Designing a minibinder against carp tensin 3

The binder covers a surface of tensin 3 (tandem duplicate 1, from Cyprinus carpio) formed by several helices and their adjoining loops, where leucine, valine and proline side chains lie among polar groups. All structures and binding effects here are computational predictions, with no experimental measurements behind them.

Target sequence, possibly a single domain of the protein: MAEESEFDLDYITERIIGISFHQSCTEQTYQHNLHSITQMLQSKHADRYMVINLTERSDDLSRMNHRVVDLGWPERHAPSLHLLCSVCKNMDRWLRAYSENVLLLHCKGCKDRVGVVISSYIQLANVSTSDEHALDLYSMKKFCRDKMVNLMTPSQKR

Starting binder, 64 residues: MSEIEKEIEEAIEEADEESQEFFRNRLKKILKSGLSDDVKEELKAKLLSFVRFYLHVAKIYTNQ

Modelled complex:
Amino acid sequence: MAEESEFDLDYITERIIGISFHQSCTEQTYQHNLHSITQMLQSKHADRYMVINLTERSDDLSRMNHRVVDLGWPERHAPSLHLLCSVCKNMDRWLRAYSENVLLLHCKGCKDRVGVVISSYIQLANVSTSDEHALDLYSMKKFCRDKMVNLMTPSQKR
Amino acid sequence: MSEIEKEIEEAIEEADEESQEFFRNRLKKILKSGLSDDVKEELKAKLLSFVRFYLHVAKIYTNQ
Repeated sequence: MAEESEFDLDYITERIIGISFHQSCTEQTYQHNLHSITQMLQSKHADRYMVINLTERSDDLSRMNHRVVDLGWPERHAPSLHLLCSVCKNMDRWLRAYSENVLLLHCKGCKDRVGVVISSYIQLANVSTSDEHALDLYSMKKFCRDKMVNLMTPSQKR
Repeated sequence: MSEIEKEIEEAIEEADEESQEFFRNRLKKILKSGLSDDVKEELKAKLLSFVRFYLHVAKIYTNQ
């Protein structure tokens, strides 16, 4: 069935969306669903969204969206601390720039990177002396608990 | 040096050199701040938690 090779889409907060395309997703299915998601984003958020790509550069992603940040996060590599801090700084800057700004975290073929980024953002908010959005922090922690509880431990590699 | 600062330094030593510099700069910023001792201790505890979190993330990818 086509649904088994689709994607997971979650509103982690009202303004942070995570999209993970499954590794088994064909390029045609990816292109079709990406187009549909892009139309939904434009309909709901106009041009007030930014895409952060957590995986390999995608020509389709860049063609369909005018505001895409590619991190250069290599396949199967741990993110450097610099990369994590950079993405979290970009997220914070964009979300603070305007209250209606929305962020899309895009992951293709890698199920754990959205959780790593959100967990890193939570951790960086915890070491900050300035206040963050308390409701957004709660929603992000809930996402990590519900979807990614084992990301924080190495024990679930079976 | 306090016990938590020792724990932070021990954890930091397990990271790569670029991460070590980042974490030490964060600790230095906490120590040099004008914040109260209670707030500094809380921030040190949070920094230790962040160092350990990052080490865990790095280990996930070491096993691939």

The binder faces the target with its second and third helices. Each design adds mutations to the reference, meaning the best design so far, and is compared with it.

1. Q: If the S19A variant were made, would it lose grip on the target? A: No, its predicted grip tightens greatly, and it becomes the reference. In binder helix 2, Ala19 rests against target Leu81 as Ser19 did. Binder Phe50 gains a backbone hydrogen bond to target Gln123, and contacts shift around target Val116, Val127 and Leu84. Alanine probably suits both the helix and its nonpolar neighbour better than serine does.

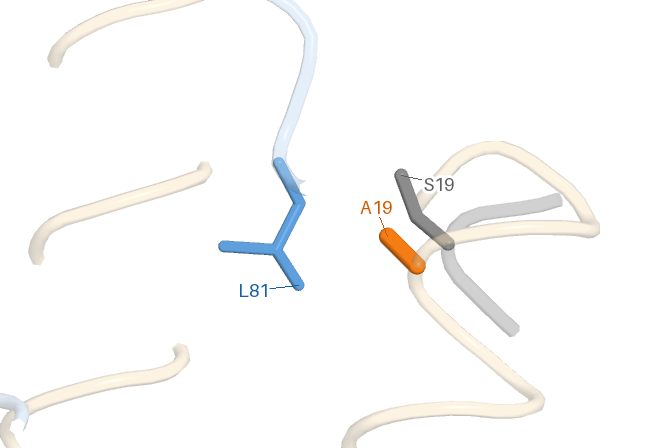
S19A beside target Leu81, with the old side chain gray, the new one orange and target residues blue. Throughout, dashed lines are the polar contacts of just the one model drawn; only those that persist from model to model count as bonds in the text.

2. Q: Does L43K+S49N reduce how well the binder holds the target? A: No, the modelled hold becomes firmer, and both mutations are kept. In helix 3, Leu43 lay against target Val127, whereas Lys43 hydrogen-bonds to the backbone of target Asn126 and Ser128. Asn49, like the serine before it, only grazes target Gln123. The new bonds are a plausible cause, though this design cannot separate the two mutations.

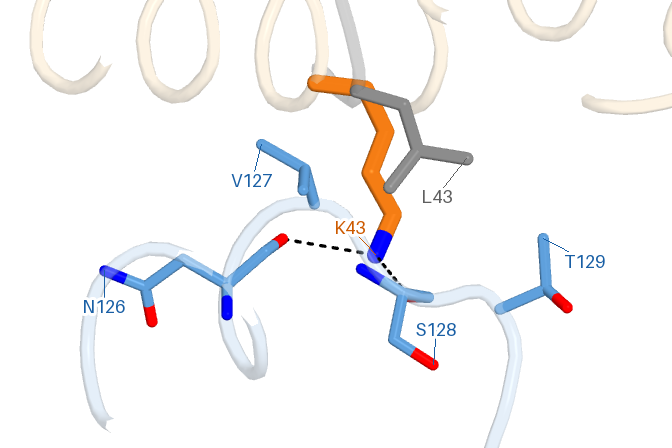
L43K with target Asn126, Val127, Ser128 and Thr129.

3. Q: What is the binding consequence of L47V? A: Binding is predicted to be enhanced, and Val47 joins the reference. Both leucine and valine at this helix 3 position press against target Val127. The shorter side chain may fit more comfortably, but the unchanged contact does not explain the gain.

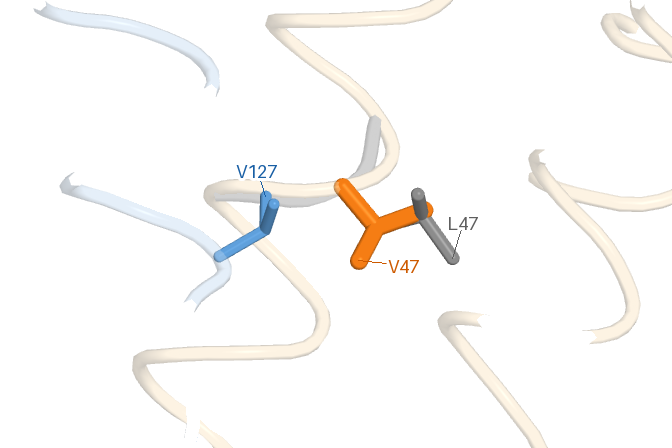
L47V beside target Val127.

4. Q: What does V47A+F53W do to affinity? A: It reduces computed affinity sharply, so the reference stands. Ala47 loses valine's contact with target Val127, and binder Arg26 also lets go of that residue. Further along helix 3, Trp53 keeps phenylalanine's contacts with target Ser119, Gln123 and Leu151 and now hydrogen-bonds to Ser120. Alanine may be too short, or tryptophan too bulky despite its new bond.

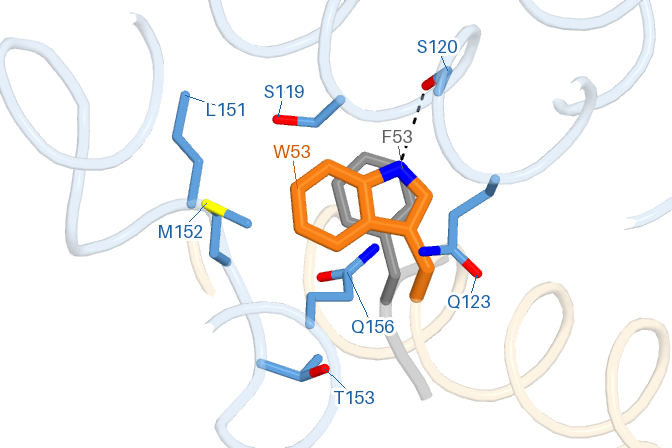
F53W with target Ser119, Ser120, Gln123, Leu151 and nearby residues.

5. Q: What is the expected affinity change for F53A+A58S? A: A large decrease is expected, and neither mutation is kept. In helix 3, Phe53 spanned target Ser119, Ser120, Gln123 and Leu151, while Ala58 only brushed target Ala78. The variant cannot be placed reliably on the target, so its contacts are unknown. Removing the broad ring seems the likelier cause, although the serine may contribute.

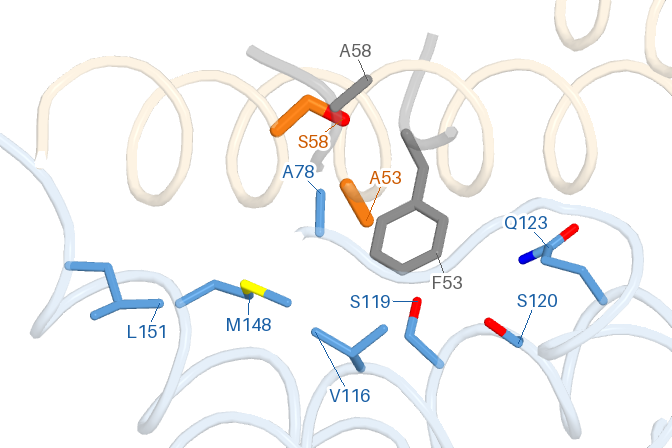
F53A+A58S with target residues including Ala78, Ser119, Ser120, Gln123 and Leu151.

6. Q: Would the F50K+V57M variant lose grip on the target? A: Yes, its predicted grip loosens greatly, and it is set aside. In helix 3, Phe50 nestled among target Leu81, Gln123, Leu124 and Val127, and Val57 met target Pro79 and Val116. No dependable binding arrangement emerges for the variant. Burying a charge among leucines is probably costly, and methionine may also crowd the space valine filled.

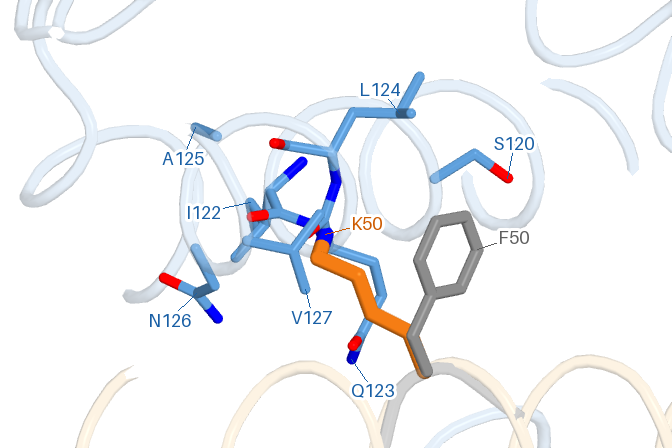
F50K laid onto the earlier design's pose, with target Ser120 and Ile122 through Val127.

7. Q: Does F50V+V57I weaken the binder's hold? A: Yes, the modelled hold is much reduced, and the reference is unchanged. The same two positions now stay nonpolar, yet the binder's placement is again uncertain. Hydrophobicity alone therefore seems insufficient: valine may be too small to replace the ring, or isoleucine too large beside target Pro79 and Val116.

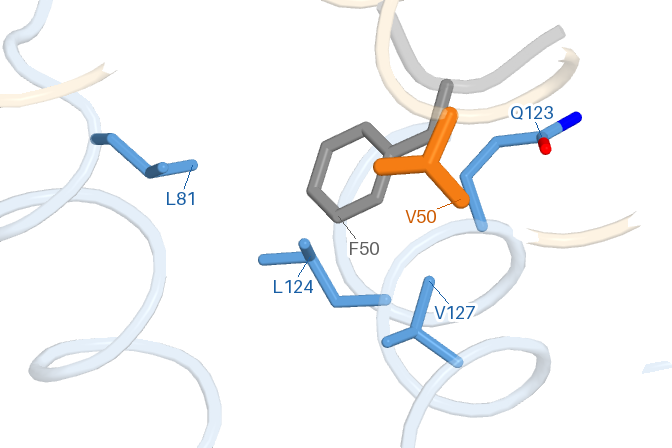
F50V with target Leu81, Gln123, Leu124 and Val127.

8. Q: How does F22I+K46G affect binding? A: Enhanced binding is predicted, and this becomes the reference. In helix 2, Phe22 touched target Leu81, Cys85 and Leu124, whereas Ile22 meets Leu81 and His82. In helix 3, Lys46 leaned on target Asn126, whereas Gly46 only skims Gln123 and Val127. Binder Phe50 also loses contact with Val127. Smaller residues may ease crowding, but the contacts offer no clear explanation, and neither mutation can be credited alone.

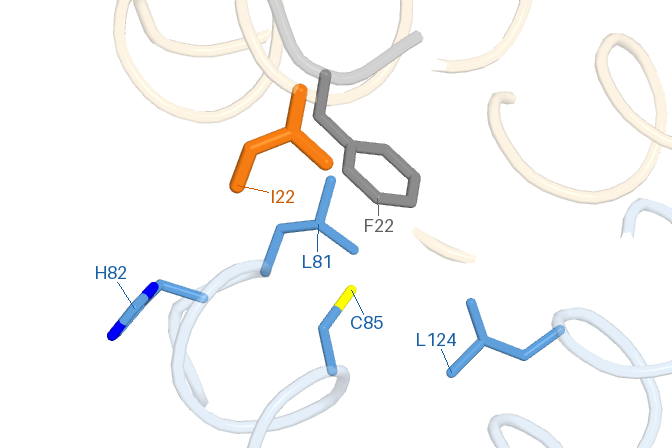
F22I with target Leu81, His82, Cys85 and Leu124.

9. Q: What does V47L do to affinity? A: It lowers predicted affinity, so Val47 stays. Valine sat snugly against target Val127, while the restored leucine hardly meets it. Binder Phe53 gains contact with target Leu151, but Phe50 loses its backbone hydrogen bond to target Gln123. Together with design 3, this suggests that valine's compact shape seats the helix better.

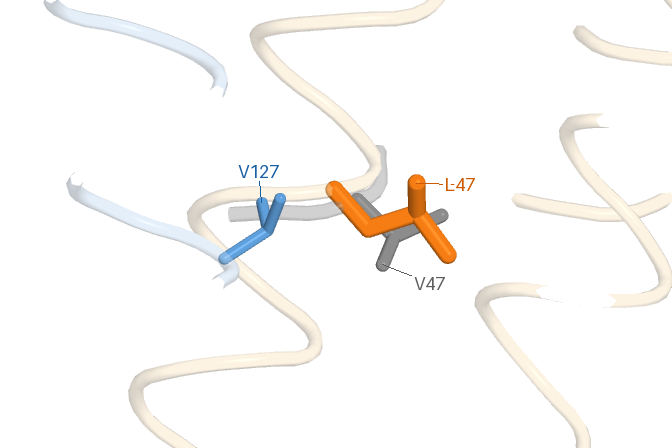
V47L beside target Val127.

10. Q: What affinity change is expected for N49D+F50V? A: A large drop is expected, and the pair is discarded. In the reference, Asn49 hydrogen-bonds to target Ser155; Asp49 merely grazes Gln123. Val50 keeps target Leu124 but loses the contacts with Leu81 and Gln123, including the backbone bond. Binder Arg26 and Lys43 also leave target Val127, and binder Leu35 leaves Thr129. An underfilled site at position 50 would fit this result, though the added charge may matter too.

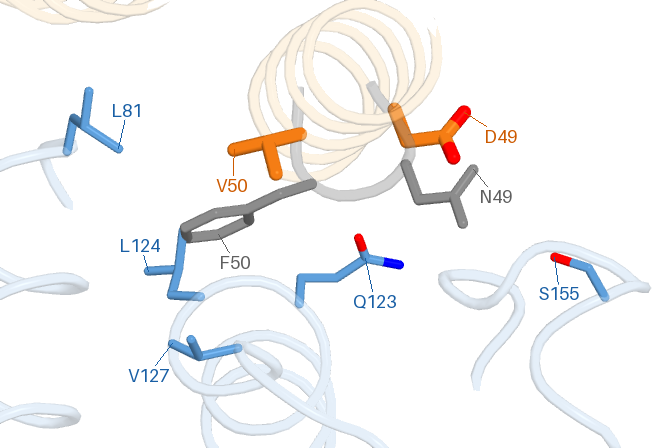
N49D+F50V with target Leu81, Gln123, Leu124, Val127 and Ser155.

11. Q: If the K43L variant were made, would its grip slacken? A: Yes, the computed grip loosens greatly, so Lys43 stays. Leucine still touches target Val127 but cannot make lysine's hydrogen bond to the Ser128 backbone. Binder Leu35 and Val47 lose their target contacts and Phe50 its backbone bond, despite new contacts with target Ser120 and Leu151. This single reversal supports a real role for the lysine in design 2.

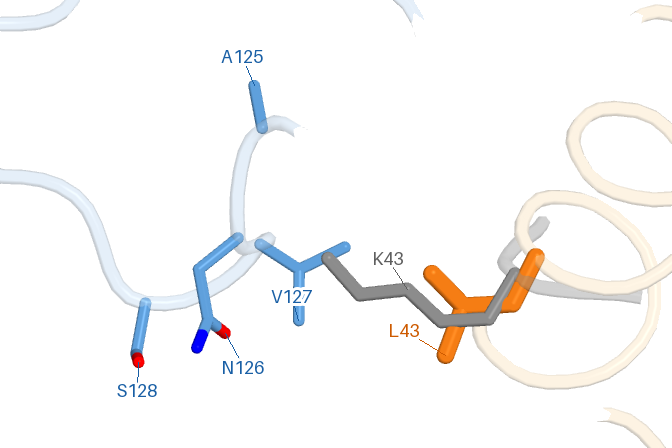
K43L with target Ala125, Asn126, Val127 and Ser128.

12. Q: Does K43F reduce the hold on the target? A: Yes, the predicted hold is far weaker, and the reference stands. Phenylalanine also keeps target Val127 and forfeits the bond to Ser128. Binder Phe50 gains target Ser120, but binder Arg26 and Val47 lose Val127, and Leu35 loses Thr129. With two nonpolar replacements faring alike, lysine's amino group probably anchors this end of the interface.

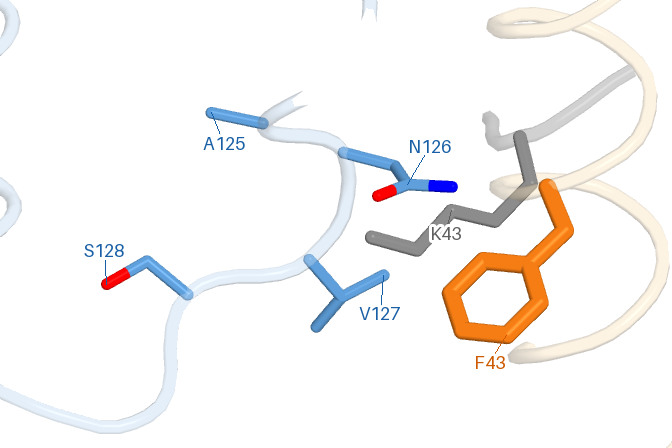
K43F with target Ala125, Asn126, Val127 and Ser128.

13. Q: What is the consequence of I22Y+I30H for binding? A: Modelled binding is greatly reduced, and neither helix 2 mutation is kept. Tyr22 retains target Leu81 and exchanges His82 for Cys85. Ile30 only brushed target Val127 and Thr129, while His30 hydrogen-bonds to the Val127 backbone. Binder Phe50 regains Val127, but Leu35 loses Thr129. The contacts do not readily explain so large a fall; the ring at 22 may crowd, or histidine may disturb the binder's own packing.

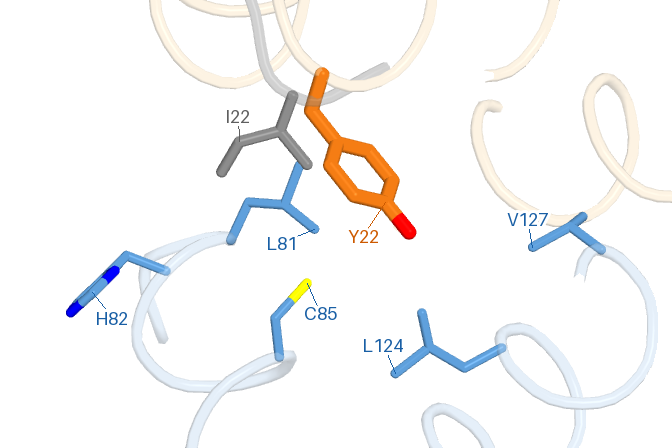
I22Y with target Leu81, His82, Cys85, Leu124 and Val127.

14. Q: What does N49S+F50N do to affinity? A: It cuts predicted affinity sharply, so the reference is retained. Both new residues hydrogen-bond to target Gln123, but position 49 gives up Ser155, and Asn50 loses Leu81 while keeping Leu124. Binder Phe53 gains Leu124, yet binder Arg26, Leu35 and Lys43 lose contacts at target Val127 and Thr129. Polar bonds apparently do not make up for the lost packing.

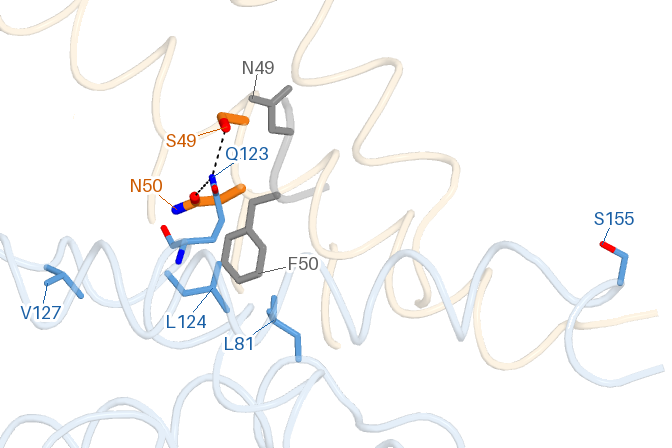
N49S+F50N with target Leu81, Gln123, Leu124, Val127 and Ser155.

15. Q: What is the expected affinity change for K29R+F50L? A: A large decrease is expected, and the variant is dropped. In helix 2, Lys29 just reached target Thr129, and Arg29 makes no lasting contact. Leu50 keeps target Gln123 and Leu124 but loses Leu81 and the backbone bond. Hydrogen bonds from binder Asn49 to target Ser155 and binder His56 to the Asn150 backbone also disappear. Even leucine may lack the ring's reach, though the arginine's effect is not separated.

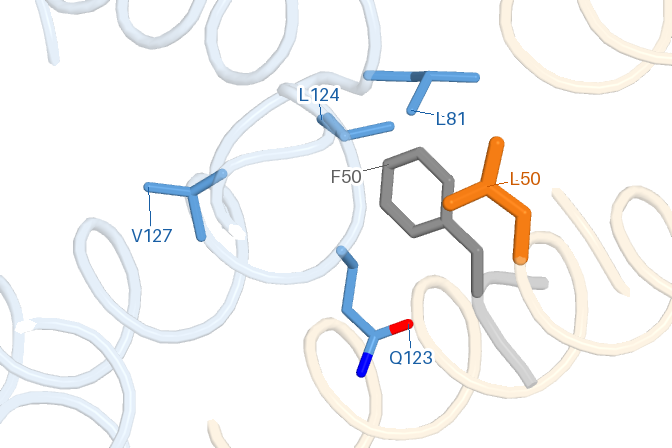
F50L with target Leu81, Gln123, Leu124 and Val127.

16. Q: Would the I30F+Y54L variant lose grip on the target? A: Yes, its predicted grip loosens greatly, and the reference stands. Ile30 lay at the margin near target Val127 and Thr129, while Tyr54 in helix 3 covered target Leu81. The variant has no trustworthy placement. Losing the tyrosine ring could uncover Leu81, or the larger residue at 30 could disrupt the binder's fold.

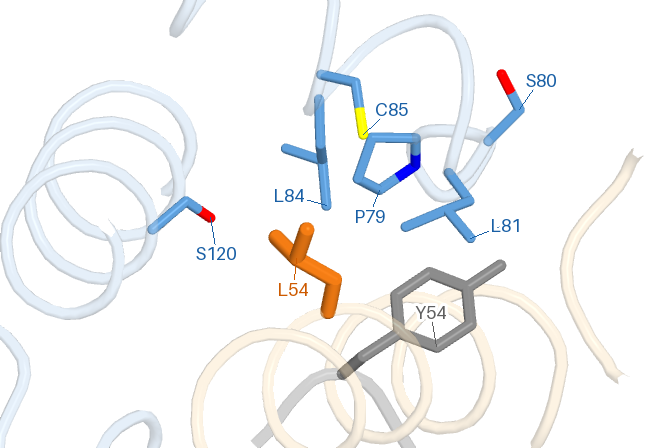
Y54L with target Pro79, Ser80, Leu81, Leu84, Cys85 and Ser120.

The best design overall is design 8, carrying S19A+F22I+L43K+K46G+L47V+S49N. It is predicted to bind far better than the starting binder, and its interface is modelled with confidence.

Final sequence: MSEIEKEIEEAIEEADEEAQEIFRNRLKKILKSGLSDDVKEEKKAGVLNFVRFYLHVAKIYTNQ

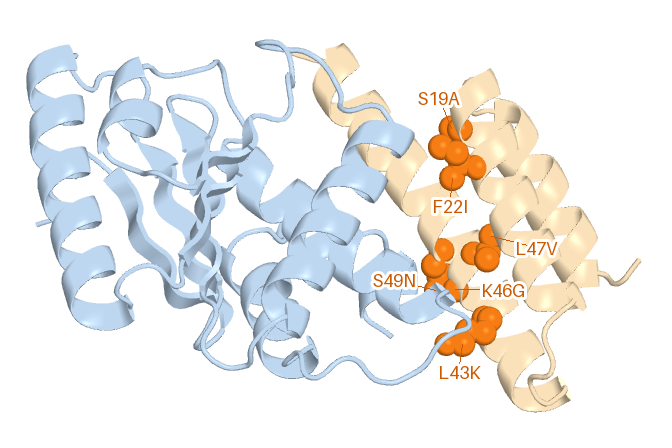
The whole final complex, with the target pale blue, the binder pale orange and side chains that differ from the start as orange spheres.

The predictions favor a nonpolar cover over target Leu81, supplied by binder Ala19, Ile22, Phe23, Phe50 and Tyr54, with alanine preferred to serine at 19. They also favor keeping the rings at 50, 53 and 54: Phe50 bridges target Leu81, Gln123 and Leu124, and Phe53 lies over Ser119, Ser120 and Gln123. Every design replacing one of these rings fares far worse, although each carries a second mutation.

Near target Val127, the single mutations favor compact valine at binder position 47 and lysine at 43, where it can hydrogen-bond to the Ser128 backbone. At the other end, binder Val57 and Tyr61 cover target Pro79, while His56 and Ile60 meet Leu151. Hydrogen bonds from binder Asn49, His56 and Tyr61 to target Ser155, Asn150 and Asp112, respectively, complete the interface, though none is tested alone.

The predictions argue against nonpolar residues at 43, leucine at 47, and smaller or charged residues at 50. More tentatively, they discourage added bulk at 22, 30, 53 and 57, and trading a well-fitted side chain for an extra hydrogen bond.